Student: The target is bacterial ribosome hibernation promoting factor.

Target sequence: MQINLSGHHVELTDAIRNIANEKFQKIASHYPHLDSVDVYLTVEKHEQKVEATTQYRGATLAVQSSKTDLYAAIGDSVRKLESALSHRKGITKANLHEKPILEQPEEAIEEEPEYKGA

Starting minibinder: GKLIKELIDLIIDLIYYIINLINQTISLIDDIIEIKKIEKKMKKGNKKELKKEKESTERESRLLKAYMKENIERAIKVIKKIFKVIKKILSQ

Backbone model:
Amino acid sequence: MQINLSGHHVELTDAIRNIANEKFQKIASHYPHLDSVDVYLTVEKHEQKVEATTQYRGATLAVQSSKTDLYAAIGDSVRKLESALSHRKGITKANLHEKPILEQPEEAIEEEPEYKGA
Amino acid sequence: GKLIKELIDLIIDLIYYIINLINQTISLIDDIIEIKKIEKKMKKGNKKELKKEKESTERESRLLKAYMKENIERAIKVIKKIFKVIKKILSQ
Repeated sequence: MQINLSGHHVELTDAIRNIANEKFQKIASHYPHLDSVDVYLTVEKHEQKVEATTQYRGATLAVQSSKTDLYAAIGDSVRKLESALSHRKGITKANLHEKPILEQPEEAIEEEPEYKGA
Repeated sequence: GKLIKELIDLIIDLIYYIINLINQTISLIDDIIEIKKIEKKMKKGNKKELKKEKESTERESRLLKAYMKENIERAIKVIKKIFKVIKKILSQ
């Protein structure tokens, strides 16, 4: 899984890069099909913002955290992203449970419009 | 005037560095406690998966220590600036 890390008003030190990579790579253990996570760091005087975005099962998941400590903001954004991934995973399981294969395959969500129009 | 405002801003910056370092120290203590919990679980079995979890926590702790070193260095720079501003105020 690739971690795309960028900063606004901050020079990304090796320590920050390594912390972000280590913490976000733990998500790959539970979600091995993720291609990448985009992580954007914004540093203001006393407010550190972390925004994390990924694509999972046809949806864009985006979370953000703001803390006085960048280390804490990174940890919080990882927890929020894991929560969003878990929620999206549960929705997909519910759809498979409630909708037999005859209604649609998982990857055919967008082509199902003709299914009703017929 | 302006020197006093600069001094107040630097003191506020230092307070934030201190609070952040305290929270980071608490995080290191939490890592130590987690490692000890993992070691106790390893005596009961599941050594392979628990070893990976232990090694990951140890790596996070090393990375946090490196980050804290950078923050300590920044806090020292702020302290030096505070002393310089105090000297300017006292020499007025």

All structures and binding effects here are computed predictions that experiments would have to confirm.

What does p.Asp9Gln do in the binder?

Tutor: It ranks far worse. Asp9, on binder helix 1, only grazes target Lys45, yet the mutant has no reliable binding pose. Losing a negative charge near lysine may matter, but so slight a contact hardly explains the loss.

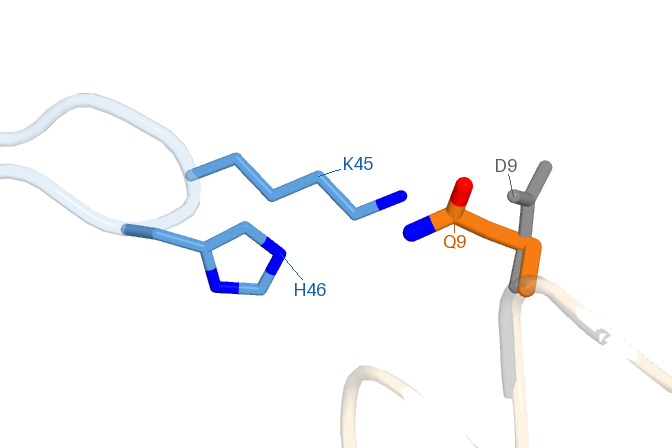
Mutation p.Asp9Gln overlaid near target Lys45 and His46, with the old side chain gray, the new orange and target residues blue. Only one of the repeated predictions is pictured each time, with dashes for its possible hydrogen bonds; some don't hold up in repeat predictions, and the text doesn't count them.

Student: What about p.Glu60Asn, p.Leu63Thr, p.Leu64Glu and p.Ala66Glu?

Tutor: A large predicted loss. On binder helix 2, Glu60 forms salt bridges with target Lys23 and Lys26, Leu63 rests against target Asn18, Ile19 and Glu22, Leu64 meets target Tyr71, and Ala66 brushes target Ala15. The mutant cannot be placed confidently, perhaps because charge pairing and hydrophobic packing suffer together.

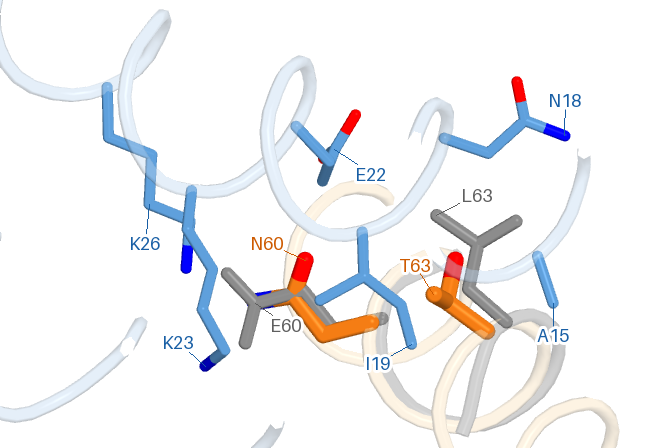
Overlay of p.Glu60Asn and p.Leu63Thr near target Ile19, Lys23 and Lys26.

Student: And p.Tyr16Phe with p.Asn20Ile?

Tutor: The pair is predicted to be strongly deleterious. On binder helix 1, Tyr16 lies against target His46 and Thr68, while Asn20 hydrogen-bonds to that threonine's side chain and backbone. Isoleucine's side chain cannot make those bonds, but the mutant's pose is uncertain, and the missing tyrosine hydroxyl could also contribute.

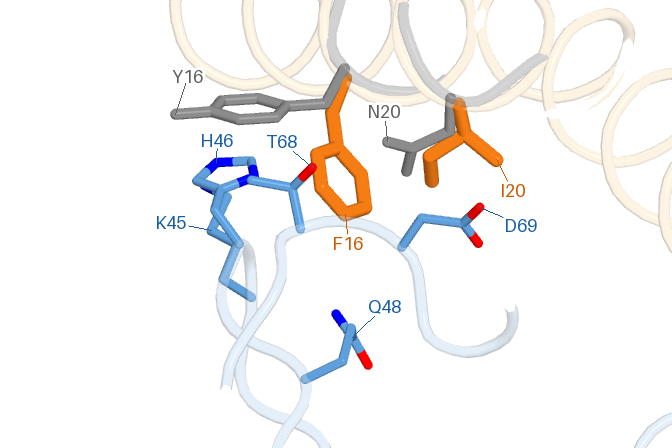
Overlay of p.Tyr16Phe and p.Asn20Ile near target His46, Thr68 and Asp69.

Student: How do p.Asp9Trp, p.Arg59Lys, p.Tyr67Arg and p.Glu70Met fare?

Tutor: They rank far worse, with no dependable pose. Binder Tyr67 covers target Ala15, Ile16, Ile19 and Tyr71, a largely nonpolar patch that probably suits arginine poorly. However, binder Arg59 pairs with target Glu22, binder Glu70 hydrogen-bonds to target Thr13, and binder Asp9 is already sensitive, so no single cause emerges.

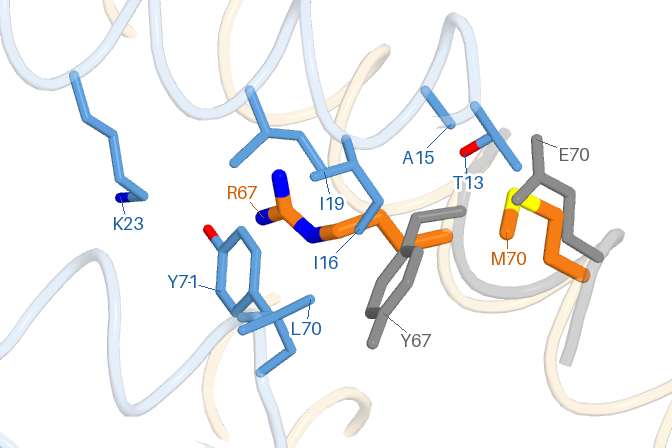
Overlay of p.Tyr67Arg and p.Glu70Met near target Thr13, Ile16, Ile19 and Tyr71.

Student: What happens with p.Gln24Asn?

Tutor: It ranks better and becomes the working design. Asn24, on binder helix 1, keeps glutamine's hydrogen bond to target Asp69, and binder Tyr67 now also packs against that aspartate. The shorter amide may make the same bond with less flexibility to lose.

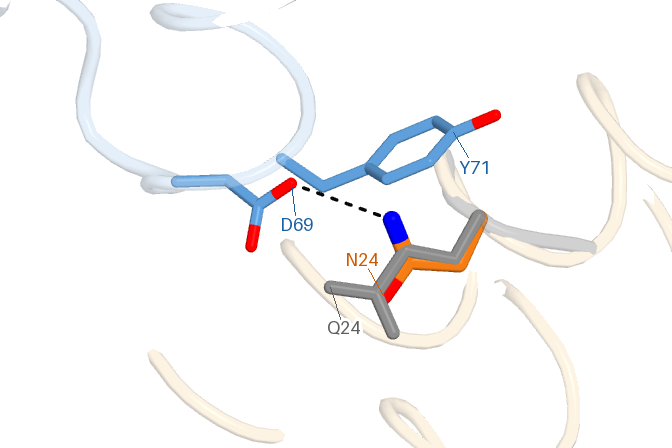
Mutation p.Gln24Asn beside target Asp69 and Tyr71.

Student: And p.Ser27Gln with p.Lys37Glu?

Tutor: The predicted effect is positive, and both join the working design. On binder helix 1, residue 27 only skims target Tyr71 before and after, while residue 37 makes no lasting contact. The contacts leave this gain unexplained.

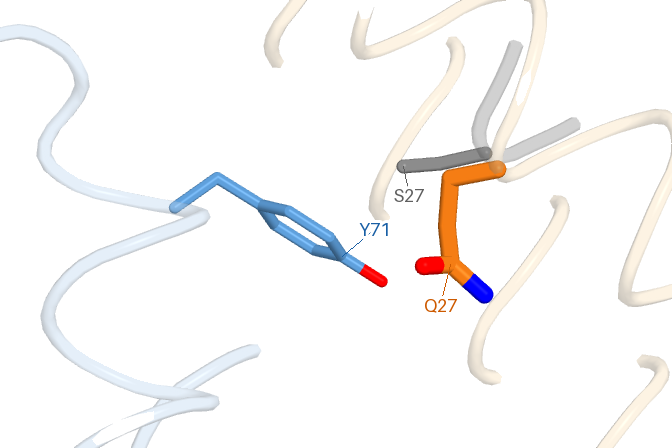
Mutation p.Ser27Gln beside target Tyr71.

Student: What about p.Glu60Met and p.Glu70Arg?

Tutor: They are predicted to destabilize the complex greatly, leaving its pose unresolved. Methionine cannot replace binder Glu60's salt bridges to target Lys23 and Lys26, and arginine reverses the charge beside target Thr13. Either change could be responsible.

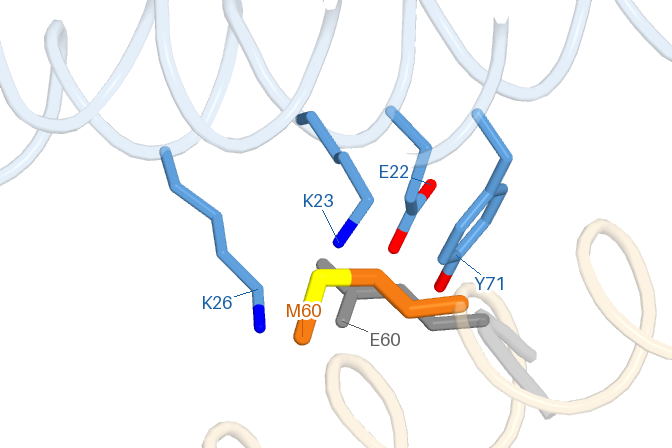
Overlay of p.Glu60Met near target Glu22, Lys23, Lys26 and Tyr71.

Student: How about p.Ser56Pro, p.Arg59Leu, p.Glu60Gln and p.Leu64Glu?

Tutor: The predicted effect is strongly negative, and no convincing pose emerges. Binder Ser56, Arg59 and Glu60 form a polar network with target Glu22, Lys23 and Lys26. The mutant removes its hydroxyl and both charges, risks distorting the helix with proline, and puts an acid where leucine meets target Tyr71.

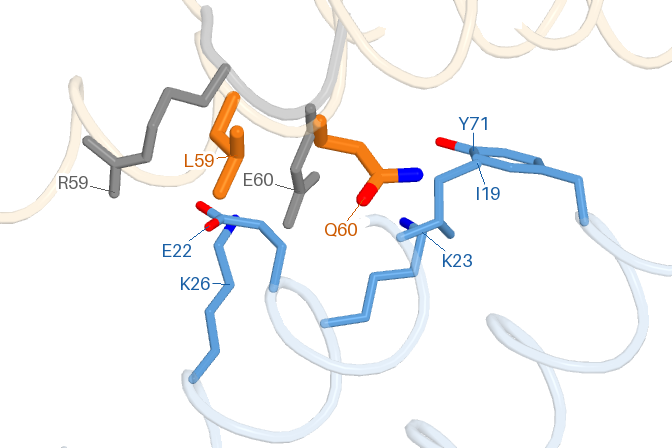
Overlay of p.Glu60Gln and p.Arg59Leu near target Glu22, Lys23 and Lys26.

Student: What do p.Lys47Arg and p.Lys81Glu do?

Tutor: Together they are predicted to be neutral, so the working design stands. Neither of these positions on binder helix 2 steadily engages the target, before or after.

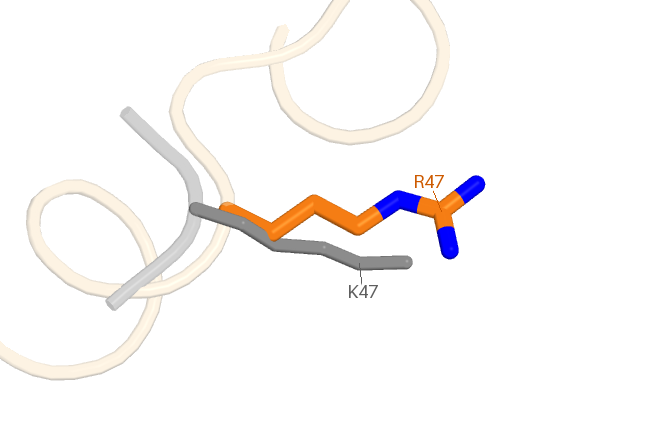
Mutation p.Lys47Arg, with no target residue close enough to draw.

Student: And p.Leu63Gln with p.Leu64Ile?

Tutor: This mutant ranks far worse and has no trustworthy pose. Glutamine brings a polar amide to where leucine touches target Ile19, and isoleucine branches closer to the backbone, which may spoil the fit against target Tyr71. Their effects cannot be separated here.

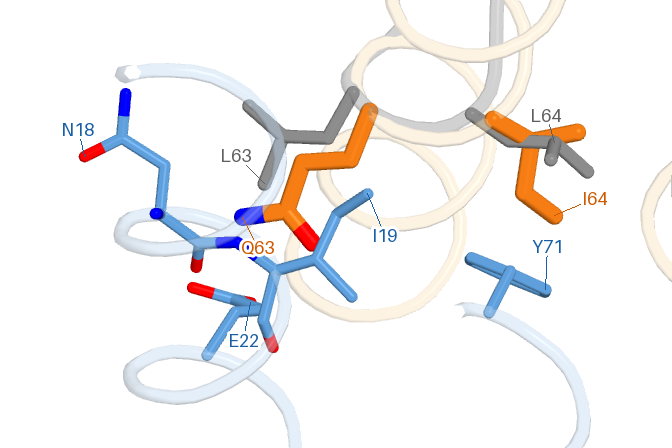
Overlay of p.Leu63Gln and p.Leu64Ile near target Asn18, Ile19, Glu22 and Tyr71.

Student: What about p.Leu63Ala alone?

Tutor: It ranks about the same and is not kept. Alanine still touches target Asn18 and Ile19, though not Glu22. Binder Gln27 settles against target Tyr71, binder Ser56 loses its hydrogen bond to target Lys26, and binder Glu60's charge no longer crowds target Glu22's. Leucine's bulk appears dispensable here.

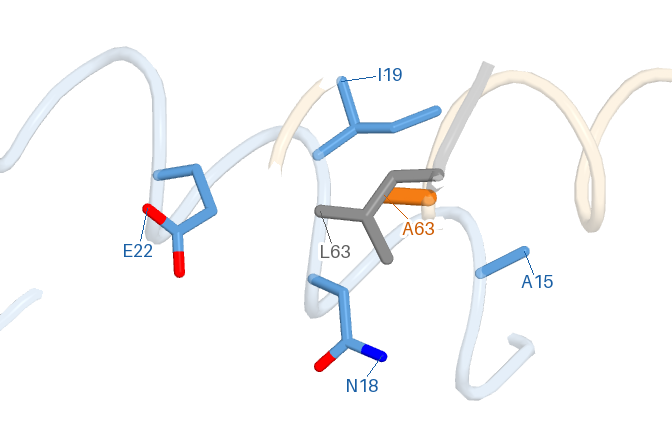
Mutation p.Leu63Ala beside target Ala15, Asn18, Ile19 and Glu22.

Student: How do p.Asp31Leu, p.Lys51Gln, p.Thr57Asp and p.Leu63Ala fare together?

Tutor: They are predicted to be beneficial, and all four enter the working design. In the binder, positions 31, 51 and 57 start without steady contacts. Now Asp57 forms a salt bridge with target Lys26, Leu31 grazes target Tyr71, and Gln51 remains uninvolved. Ala63 keeps only target Asn18.

The shifts around binder Gln27, Ser56 and Glu60 seen with alanine alone recur. In addition, Glu60 packs against target Lys23 and hydrogen-bonds to target Tyr71, while binder Tyr67 loses a bond to the latter's backbone. Since p.Leu63Ala alone is neutral, the new salt bridge is a plausible source of the gain, but no mutant isolates it.

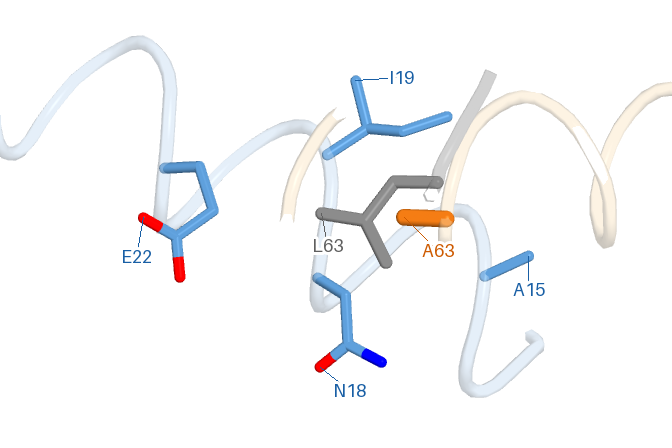
Mutation p.Leu63Ala with target Ala15, Asn18, Ile19 and Glu22.

Student: What about p.Lys47Arg with p.Glu49Lys?

Tutor: The ranking is essentially unchanged, and neither is kept. Both sit on binder helix 2, where old and new side chains alike lack lasting target contacts.

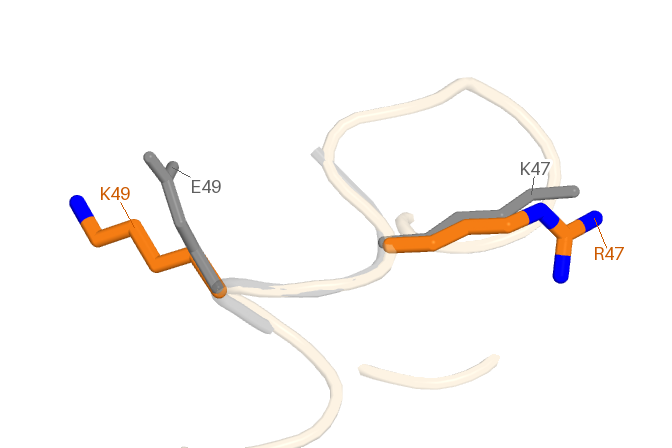
Mutations p.Lys47Arg and p.Glu49Lys, with no target residue close enough to draw.

Student: And p.Glu49Lys by itself?

Tutor: It is predicted to be neutral and is left out. The charge reversal probably matters little because binder residue 49 has no steady partner on the target.

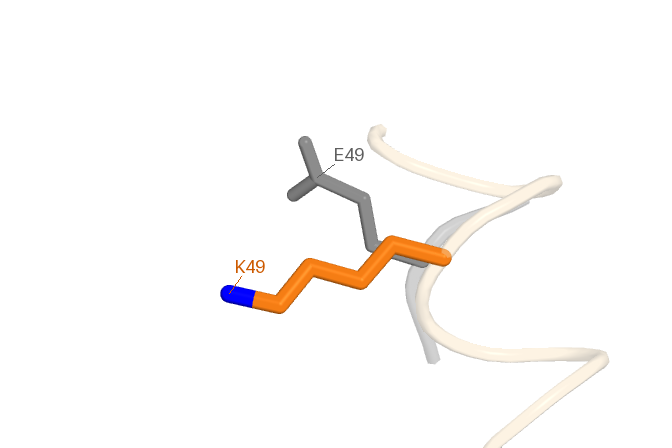
Mutation p.Glu49Lys, with no target residue within drawing range.

Student: What if p.Glu49Lys comes with p.Val85Ala?

Tutor: There is no clear predicted gain or loss, so the working design stays. Like residue 49, residue 85 on binder helix 2 makes no persistent target contact in either form.

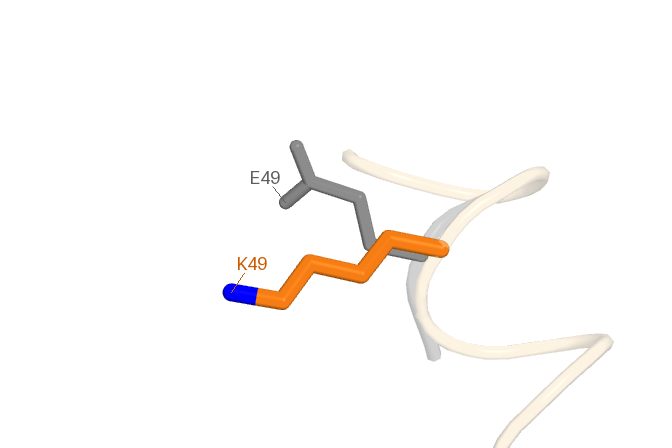
Mutation p.Glu49Lys, with no target residue near enough to show.

Student: How about p.Ile12Tyr, p.Gln27Trp, p.Glu60Asp and p.Leu64Tyr?

Tutor: A large predicted loss, with no reliable pose. Binder Ile12 brushes target His46, and binder Gln27 and Leu64 both lean on target Tyr71, so larger aromatic rings may crowd these sites. Aspartate keeps binder Glu60's charge but may be too short to reach target Lys23, Lys26 and Tyr71. Any of the four could contribute.

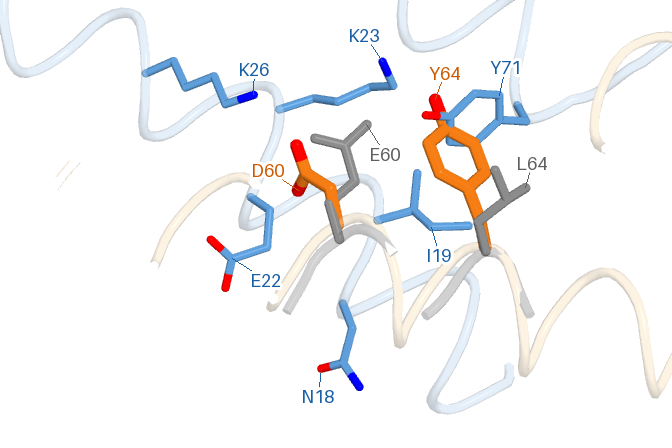
Overlay of p.Glu60Asp and p.Leu64Tyr near target Lys23, Lys26 and Tyr71.

Student: Which design comes out best overall?

Tutor: The one carrying p.Gln24Asn, p.Ser27Gln, p.Asp31Leu, p.Lys37Glu, p.Lys51Gln, p.Thr57Asp and p.Leu63Ala. It ranks far better than the start, and its interface is predicted with confidence.

Final sequence: GKLIKELIDLIIDLIYYIINLINNTIQLIDLIIEIKEIEKKMKKGNKKELQKEKESDERESRALKAYMKENIERAIKVIKKIFKVIKKILSQ

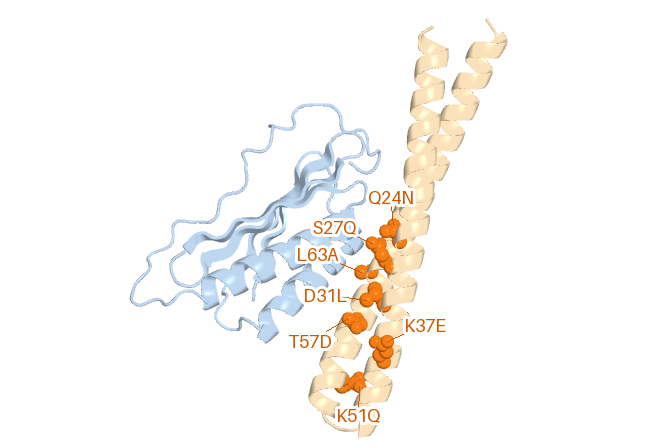
The final complex, with the target pale blue, the binder pale orange and side chains that differ from the start as orange spheres.

Student: So what does this target want from a binder?

Tutor: On binder helix 1, the predictions favor short amides, Asn20 and Asn24, for hydrogen bonds to target Thr68 and Asp69. Alongside them, binder Asp13 and Tyr16 meet target His46, and binder Gln27 meets target Tyr71.

On helix 2, they favor complementary polar groups: binder Asp57 and Glu60 facing the target's Lys23 and Lys26 patch, binder Ser56 and Arg59 facing target Glu22, and binder Glu70 bonding to target Thr13. Hydrophobic packing comes from binder Leu64 against target Tyr71, and from binder Tyr67 across target Ile16, Ile19, Leu70 and Tyr71. Binder position 63 accepts either leucine or alanine.

The predictions argue against replacing binder Asp9, stripping out the polar partners, or putting charge or extra bulk into the hydrophobic contacts. Every mutant altering binder Glu60 or Leu64 ranks far worse, although each carries other mutations too. The substitutions at binder positions 47, 49, 81 and 85 make little predicted difference.